# Shaping a nanobody against a DinB family protein

The target is a DinB family protein from the Terrabacteria group: MFEFQADKQGHPEPPVAGDETATLLGSLERQRATFAWKCGGLDAASLQAKVGASSITLGGLLKHLALVEDNYFSGRLHGREPGPPWDTVDWEAEPDWEWHTAAEDSPEQLQMLWQDAVARSRSLVAEALAEGGLDQLARRTWPDGRAPSLRRILIDLIEEYARHVGHADLIRESVDGLTGEDPTDSPYPYEPPPSPGRA

The starting binder is a nanobody of 120 residues: EVQLVESGGGLVQPGGSLTLSCAASGFTSRGPYMAWYRQAPGKKRELVAGVTRGGSANYMDSVKGRFTISRDNAKNSVYLQMNSLRAEDTAVYYCAAWLFIRSFLLGDYWGQGTLVTVSS

Backbone model:
């Protein structure tokens, strides 16, 4: 498993001058860690809180990003059929199913759903890196025959997290006043760890 | 489980016609994007025609005006009417479906293929 750089509070951070793989994986891990921090320690009512006219909730974000994780790495990259709970959903009838049903799950169920999806994703990414590296093409293609590379899937996921962490920032602040981009008061870069898992 | 079964391939003379059919089952969402692809020996698989759930169709340039794709959502089936067939249309023809929710590709599914041979 790839080792990640962290700040002095243990929050993941991409290496300041690392190679492409370490930089992409470190950036993704920072997004995941920030998202976990913004969703952490909350009860069911807090996970259902909304801001303004938006229907987005922290609970919905947990379920949505679990779906995105599995869709990108298990589905697109490795070509696998959807697993539970995604495989029981009539997506045409309920295209926003994960958003609408998040309130039916306990905080523990939502956190486990997302954490398990992340764990699966880490394994699947490690497999693909070992086999074909960042240039490895996804097993699934679009109707025009194109398939994204692992590099492109990682960038798309970093973008997906960044947008949704921005949503989480505002919702979390409305719930209990928590703000900031991570637990540190300094964005100082840190050296990448000397790691044999780099390859 | 999603299954796509093609039928209607065969041997036909140049200028002749065939209708390919694809019966689909096992979808968890309604109205996937569906298409016909073909692969001639030694060639890359290529998109021939595609159709949305609403019936909007697109075609590769070389088949425009000769081929017509259509679908019957009640029967969960897609058809390719092939007219004015030429030797270069000889290929294995595959039915395919893509399941999207918003921008997410949930899966792509392929049939086993049906052979179309155009020769005198």
């Amino acid at each position: 498993m790839f080792e990640f750089q962290a700040d002095k509070q243990g929050h993941p951070e991409p290496p300041v001058a690392g190679d492409e793989t370490a930089t992409l994986l470190g950036s993704l891990e920072r997004q995941r860690a920030t998202f976990a921090w913004k969703c952490g320690g909350l009860d069911a009512a807090s996970l259902q809180a909304k801001v303004g006219a938006s229907s987005i909730t922290l609970g919905g974000l947990l379920k949505h990003l679990a779906l995105v994780e599995d869709n990108y790495f298990s589905g697109r990259l490795h070509g696998r059929e959807p697993g539970p709970p995604w495989d029981t959903v009539d997506w045409e009838a309920e295209p926003d199913w994960e958003w609408h049903t998040a309130a039916e799950d306990s905080p523990e169920q939502l956190q486990m759903l997302w954490q398990d999806a992340v764990a699966r994703s880490r394994s699947l990414v490690a497999e693909a890196l070992a086999e074909g590296g960042l240039d490895q093409l996804a097993r699934r293609t679009w109707p025009d025959g194109r398939a994204p590379s692992l590099r492109r899937i990682l960038i798309d996921l970093i973008e997906e997290y960044a947008r949704h962490v921005g949503h989480a920032d505002l919702i979390r602040e409305s719930v209990d006043g928590l703000t900031g981009e991570d637990p540190t008061d300094s964005p100082y870069p840190y050296e990448p760890p000397p790691s044999p898992g780099r390859a | 489980e999603v299954q796509l079964v093609e039928s209607g391939g065969g041997l036909v003379q140049p200028g002749g016609s065939l209708t390919l059919s694809c019966a689909a089952s096992g979808f968890t969402s309604r109205g996937p994007y569906m298409a016909w692809y073909r692969q001639a020996p030694g060639k890359k698989r290529e998109l021939v025609a595609g159709v949305t759930r609403g019936g909007s169709a697109n075609y590769m340039d070389s088949v425009k005006g000769r081929f017509t794709i259509s679908r019957d959502n009640a029967k969960n089936s897609v058809y390719l009417q092939m007219n004015s067939l030429r030797a270069e249309d000889t290929a294995v023809y595959y039915c395919a479906a893509w399941l999207f929710i918003r921008s997410f590709l949930l899966g792509d599914y392929w049939g086993q293929g049906t052979l179309v041979t155009v020769s005198s």

The site on the target has three parts: a helical face bearing Val68, Asn71 and Tyr72, an acidic loop around Asp90, Trp91 and Glu92, and a second loop from Arg140 to Gly145. The binder's third variable loop, CDR3, initially reaches all three. CDR1 and CDR2 meet target Glu92, while framework Tyr37 hydrogen-bonds to the backbone of target Pro143. Numbering is sequential along each chain and follows no antibody scheme.

All structures and binding effects here are computed predictions, not measurements. Each step makes replacements in the parent, the best design so far.

## 1. T28K, L99V, R102G and G107L

Together, T28K, L99V, R102G and G107L are expected to enhance affinity, and the variant becomes the parent. Binder Arg102 gives up salt bridges to target Asp96 and Glu98, leaving a glycine that only grazes the surface. Binder Leu107 now rests on target Pro82, whereas Lys28 makes little contact and Val99 none that persists.

The binder also shifts, bringing its Ile101 and Leu106 against target Asn71 while losing hydrogen bonds to target Thr141 and Asn71. New packing may outweigh the lost polar contacts, but no single replacement can take the credit.

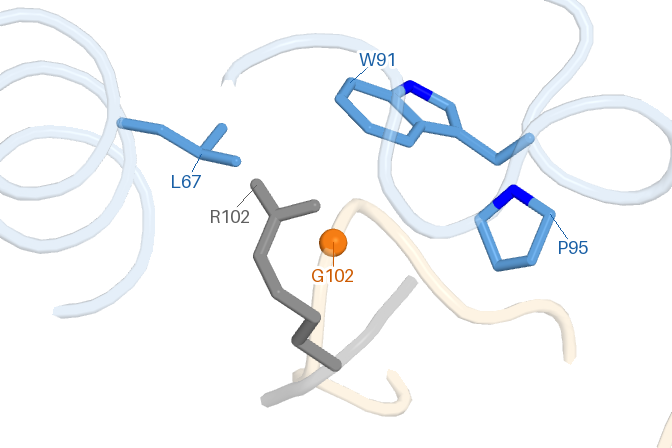
R102G, with the old binder laid onto the new pose, the old side chain gray, the new residue orange, and target Leu67, Trp91 and Pro95 blue. Each close-up shows one of several predicted models, with close polar atoms joined by dashes; the discussion ignores those that don't recur across predictions.

## 2. V99T and F104W

The calculation disfavors V99T with F104W, so the parent stays. Binder Phe104 lies against target Asn71 and Tyr72; tryptophan contacts target Val68 instead, and binder Leu106 loses its packing on target Asn71 and Gly75. The larger ring may fit this helical face poorly. Binder position 99 has no lasting contact either way, though threonine could affect the loop's shape.

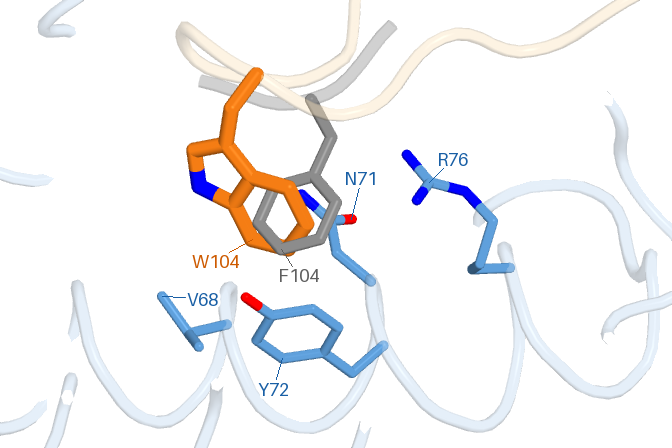
F104W beside target Val68, Asn71, Tyr72 and Arg76.

## 3. W98F and L106F

W98F with L106F is expected to reduce affinity greatly, and neither is kept. In the parent, Trp98 covers target Thr141, Trp142 and Pro143, while Leu106 fits against target Asn71, Gly75 and Arg76. The variant cannot be placed reliably on the target. Shrinking one contact residue while enlarging another plausibly disturbs both patches.

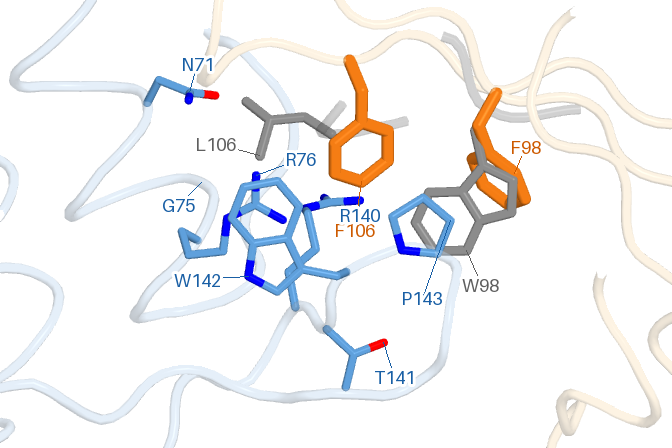
L106F and W98F with target Asn71, Gly75, Arg76 and Arg140 to Pro143.

## 4. W98V and F104S

The pair W98V and F104S is strongly disfavored and is discarded. It removes the binder's aromatic rings from the target's Pro143 loop and from target Asn71 and Tyr72, and no dependable binding arrangement emerges. Valine and serine probably bury too little surface, although their effects cannot be separated.

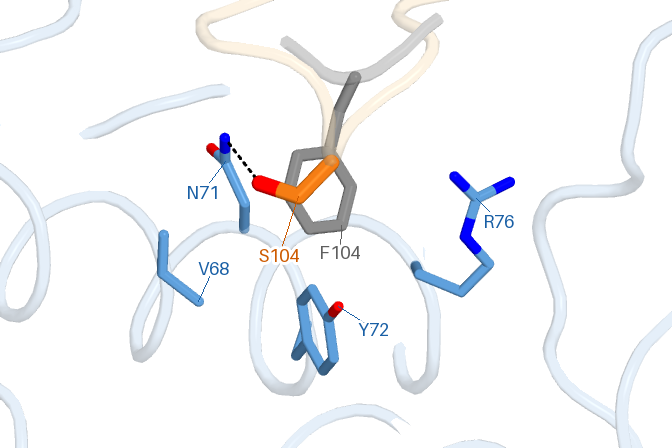
F104S beside target Val68, Asn71, Tyr72 and Arg76.

## 5. R30Y

R30Y is favored by the calculation and is carried forward. In CDR1, Arg30 has no steady partner, and the tyrosine only brushes target Glu92. Elsewhere, binder Tyr37 gains packing on target Pro143. These modest changes do not clearly explain the improvement.

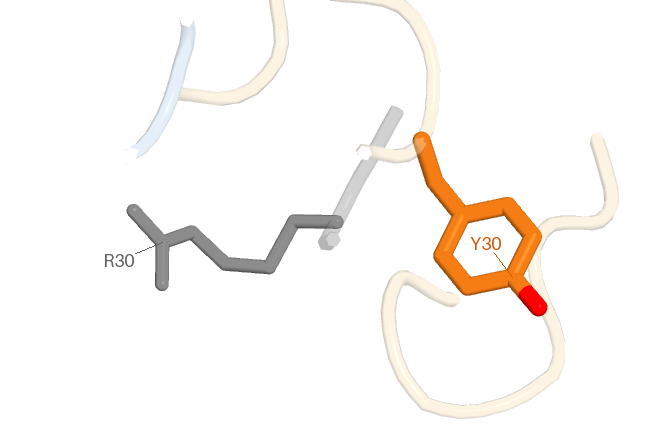
R30Y, with the old binder laid onto the new pose and no target residue near enough to draw.

## 6. A57T

A57T is expected to reduce affinity, and the parent keeps alanine. Neither residue at this CDR2 position makes sustained contact with the target. Binder Tyr37 and Trp98 lose packing on target Pro143 and Trp142, respectively, but the contacts do not show why. Any effect of the branched threonine is presumably indirect.

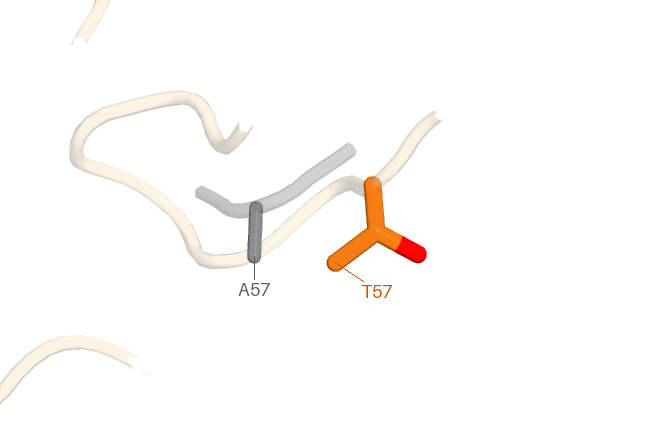
A57T, with no target residue near enough to draw.

## 7. G31A and R53Y

The calculation favors G31A with R53Y, giving a new parent. Binder Arg53 surrenders its salt bridge to target Glu92, and neither new residue steadily touches the target. The gains appear elsewhere in CDR1: Lys28 hydrogen-bonds to the backbone of target Val89 and lies against target Asp90, while binder Tyr30 settles onto Glu92.

The pair may let CDR1 sit better on the acidic loop. The packing lost in step 6 is lost here too, so that loss alone does not decide an outcome.

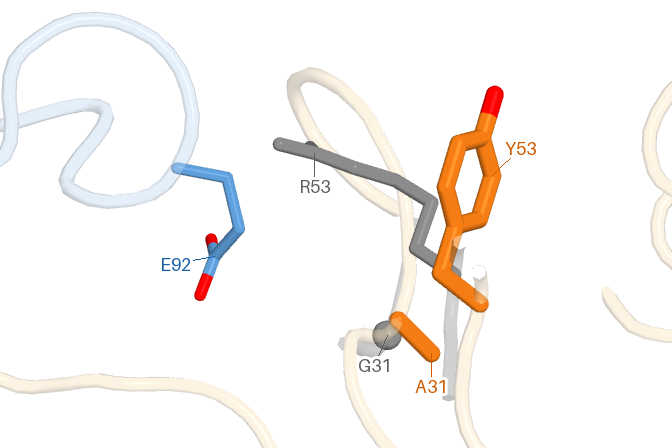
R53Y and G31A with target Glu92.

## 8. P32K, F100H, L105K and D108W

A large reduction in affinity is expected from P32K, F100H, L105K and D108W, and the set is dropped. In the parent, Pro32 and Phe100 press on target Glu92, Leu105 touches target Pro143, and Asp108 pairs with target Arg140. The variant has no trustworthy modelled position. Making three nonpolar contacts polar while removing a salt bridge offers several possible causes.

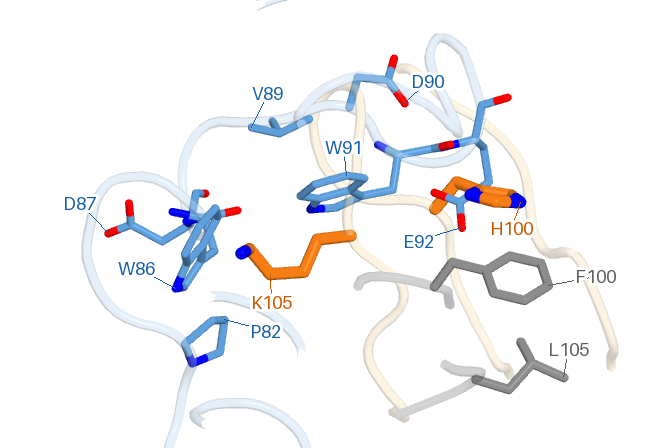
L105K and F100H, with the variant laid onto the earlier pose, near target Pro82, Trp86, Asp87 and Val89 to Glu92.

## 9. S29K

S29K is strongly disfavored, so serine remains. Binder Ser29 hydrogen-bonds to target Asp90, and lysine forms a salt bridge with the same residue. However, binder Lys28 and Tyr37 lose hydrogen bonds to the backbone of target Val89 and Gly145, and binder Leu105 leaves target Pro143. The long side chain seems to be accommodated at the expense of the wider interface, despite its complementary charge.

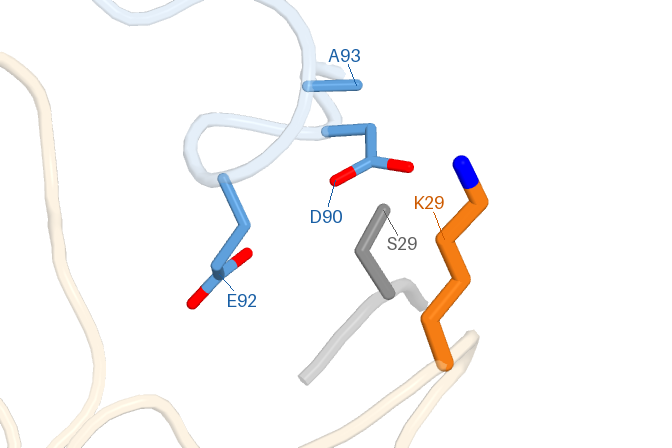
S29K beside target Asp90, Glu92 and Ala93.

## 10. K28G, S29N, Y30N and F100M

Combining K28G, S29N, Y30N and F100M is expected to reduce affinity sharply; the parent is unchanged. Binder Gly28 lacks the lysine's hydrogen bonds to the backbone of target Asp87 and Val89, and Asn29 does not retain the bond to target Asp90. Binder Asn30 still contacts target Glu92, but Met100 only skims it, without Phe100's packing or backbone hydrogen bond. A loosened hold on the acidic loop is the likely cause.

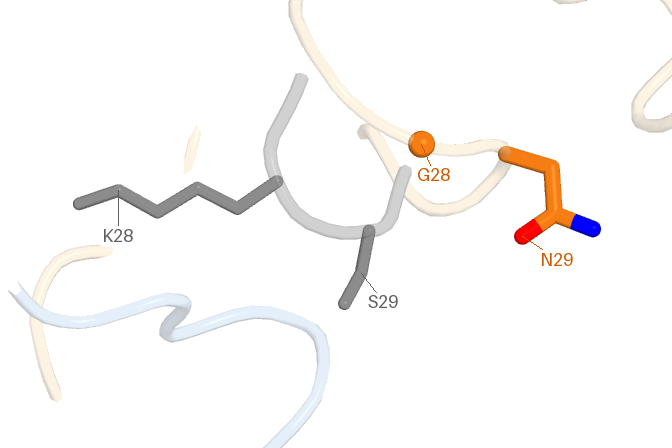
K28G and S29N, with the old binder laid onto the new pose and no target residue near enough to draw.

## 11. F104M

F104M leaves predicted affinity about the same, and the parent retains phenylalanine. Methionine preserves packing on target Asn71 and Tyr72 but not on Val68. A flexible nonpolar chain can apparently stand in for the ring, which suggests that aromaticity is not essential here.

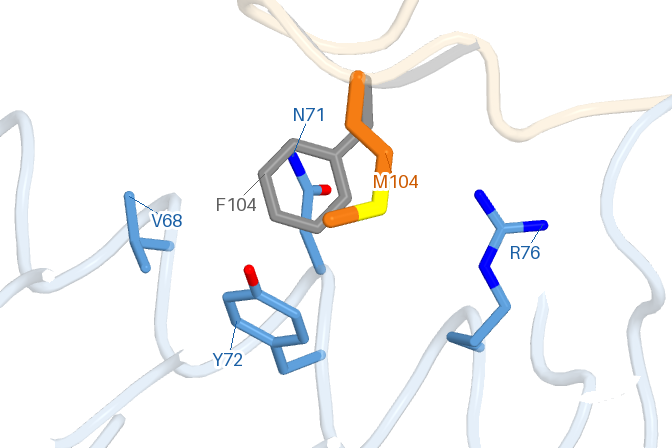
F104M beside target Val68, Asn71, Tyr72 and Arg76.

## 12. K28I, Y30R, Y33I and F104H

The calculation strongly disfavors K28I, Y30R, Y33I and F104H together, and none is adopted. Binder Ile28 cannot make the lysine's side-chain hydrogen bonds, and His104 leaves the helical patch for target Glu160 as the binder shifts. Binder Arg30 and Ile33 still touch target Glu92 and Pro143, but Ser29 and Phe100 lose contacts with the acidic loop. Disruption in both regions probably outweighs new contacts from binder Trp98 and Leu105.

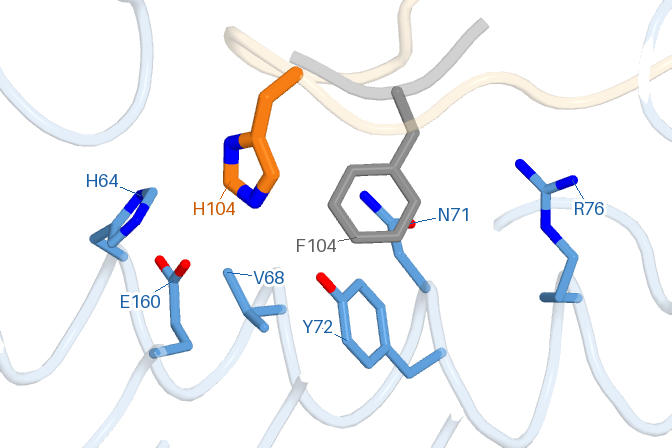
F104H with target His64, Val68, Asn71, Tyr72, Arg76 and Glu160.

## 13. Y30R

On its own, Y30R is expected to reduce affinity, so tyrosine stays. The arginine keeps the packing on target Glu92 and adds a salt bridge. Yet binder Ser29, Tyr37 and Phe100 lose hydrogen bonds to target Asp90, Gly145 and Glu92, respectively. The result agrees with step 5 and suggests that tyrosine better supports the surrounding contacts.

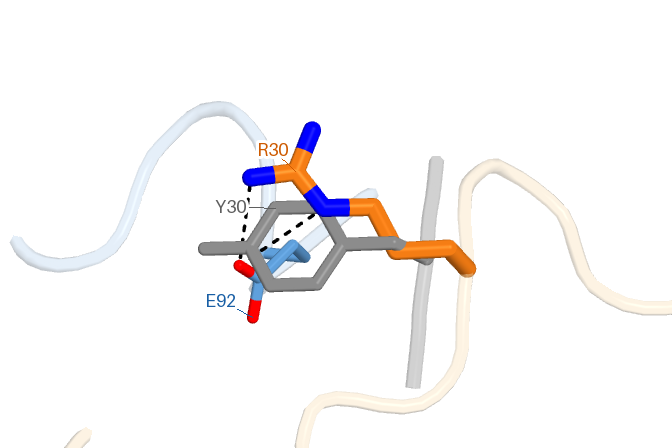
Y30R beside target Glu92.

## 14. K28P, W98F, I101L and F104M

The set K28P, W98F, I101L and F104M is heavily disfavored and is not carried forward. The CDR3 replacements retain much of their packing: Phe98 on target Pro143, Leu101 on target Pro82 and Trp91, and Met104 on target Tyr72. Binder Pro28, by contrast, loses the lysine's hold on the target, and neighboring Ser29 loses its bond to target Asp90. Proline is thus a plausible cause, though this step does not isolate it.

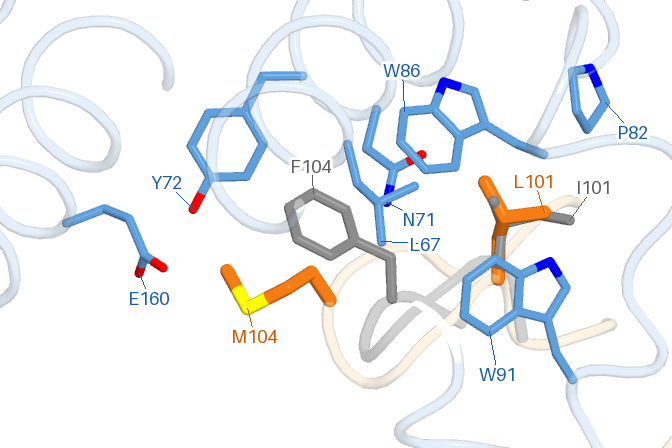
I101L and F104M with target Leu67, Asn71, Tyr72, Pro82, Trp86, Trp91 and Glu160.

## 15. P32E and V99Y

Reduced affinity is expected for P32E with V99Y, and the parent stands. Binder Pro32 rests on target Glu92, whereas neither new residue finds a steady partner. Binder Trp98 gains contacts, but Lys28, Ser29 and Tyr37 lose hydrogen bonds. Glutamate may be repelled by the acidic loop, and removing proline may loosen CDR1; an effect of Tyr99 cannot be excluded.

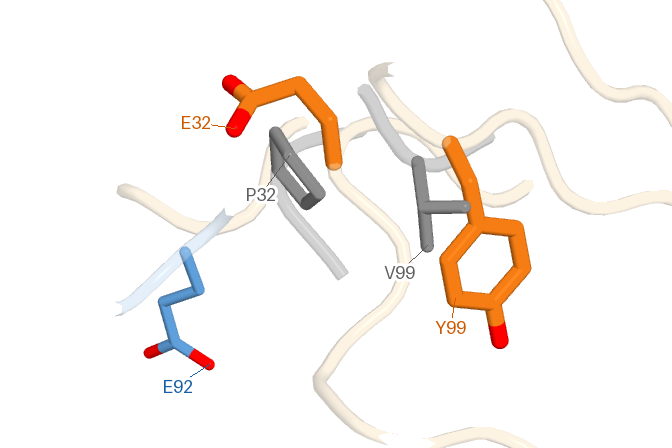
P32E and V99Y with target Glu92.

## The resulting design

The best design is the parent established in step 7: EVQLVESGGGLVQPGGSLTLSCAASGFKSYAPYMAWYRQAPGKKRELVAGVTYGGSANYMDSVKGRFTISRDNAKNSVYLQMNSLRAEDTAVYYCAAWVFIGSFLLLDYWGQGTLVTVSS

It carries T28K, R30Y, G31A, R53Y, L99V, R102G and G107L. The calculation strongly favors it over the start and models its interface with confidence.

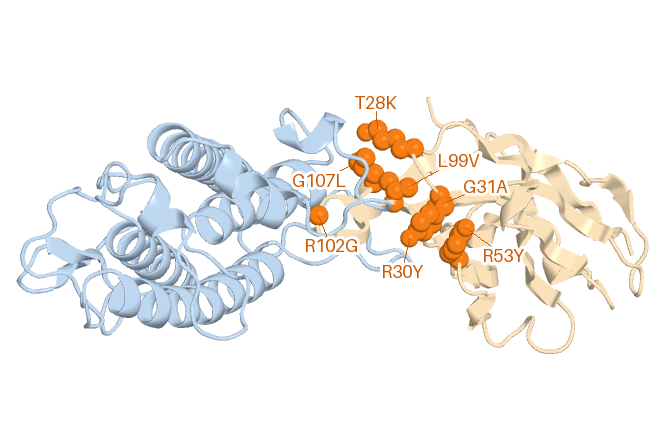
The whole final complex, with the target pale blue, the binder pale orange, and side chains that differ from the start as orange spheres.

## What this target wants from a binder

Along the target's acidic loop, the predictions favor a closely fitted CDR1. Binder Lys28 donates hydrogen bonds to the target backbone, small polar Ser29 meets target Asp90, and the rings of Tyr30 and Pro32, joined by CDR3's Phe100, lie against target Glu92.

Around the helical face and target Pro82, they favor nonpolar binder side chains: Ile101, Leu106, Leu107, and phenylalanine or methionine at 104. At the second loop, binder Tyr33, Trp98 and Leu105 gather on target Pro143. Framework Tyr37 bonds to that loop's backbone, framework Leu47 touches target Asp144, and binder Asp108 pairs with target Arg140. Support for most of these positions comes from modelled contacts or combined replacements, so their individual importance is uncertain.

The predictions argue against lysine at binder position 29 and arginine at 30, even though each can form a salt bridge, and against threonine at 57. They also disfavor every combination tried that removes Lys28, Pro32 or Trp98, or puts a polar or larger residue at 104. Overall, they favor preserving packing and hydrogen bonds across the whole site over adding one more charge pair.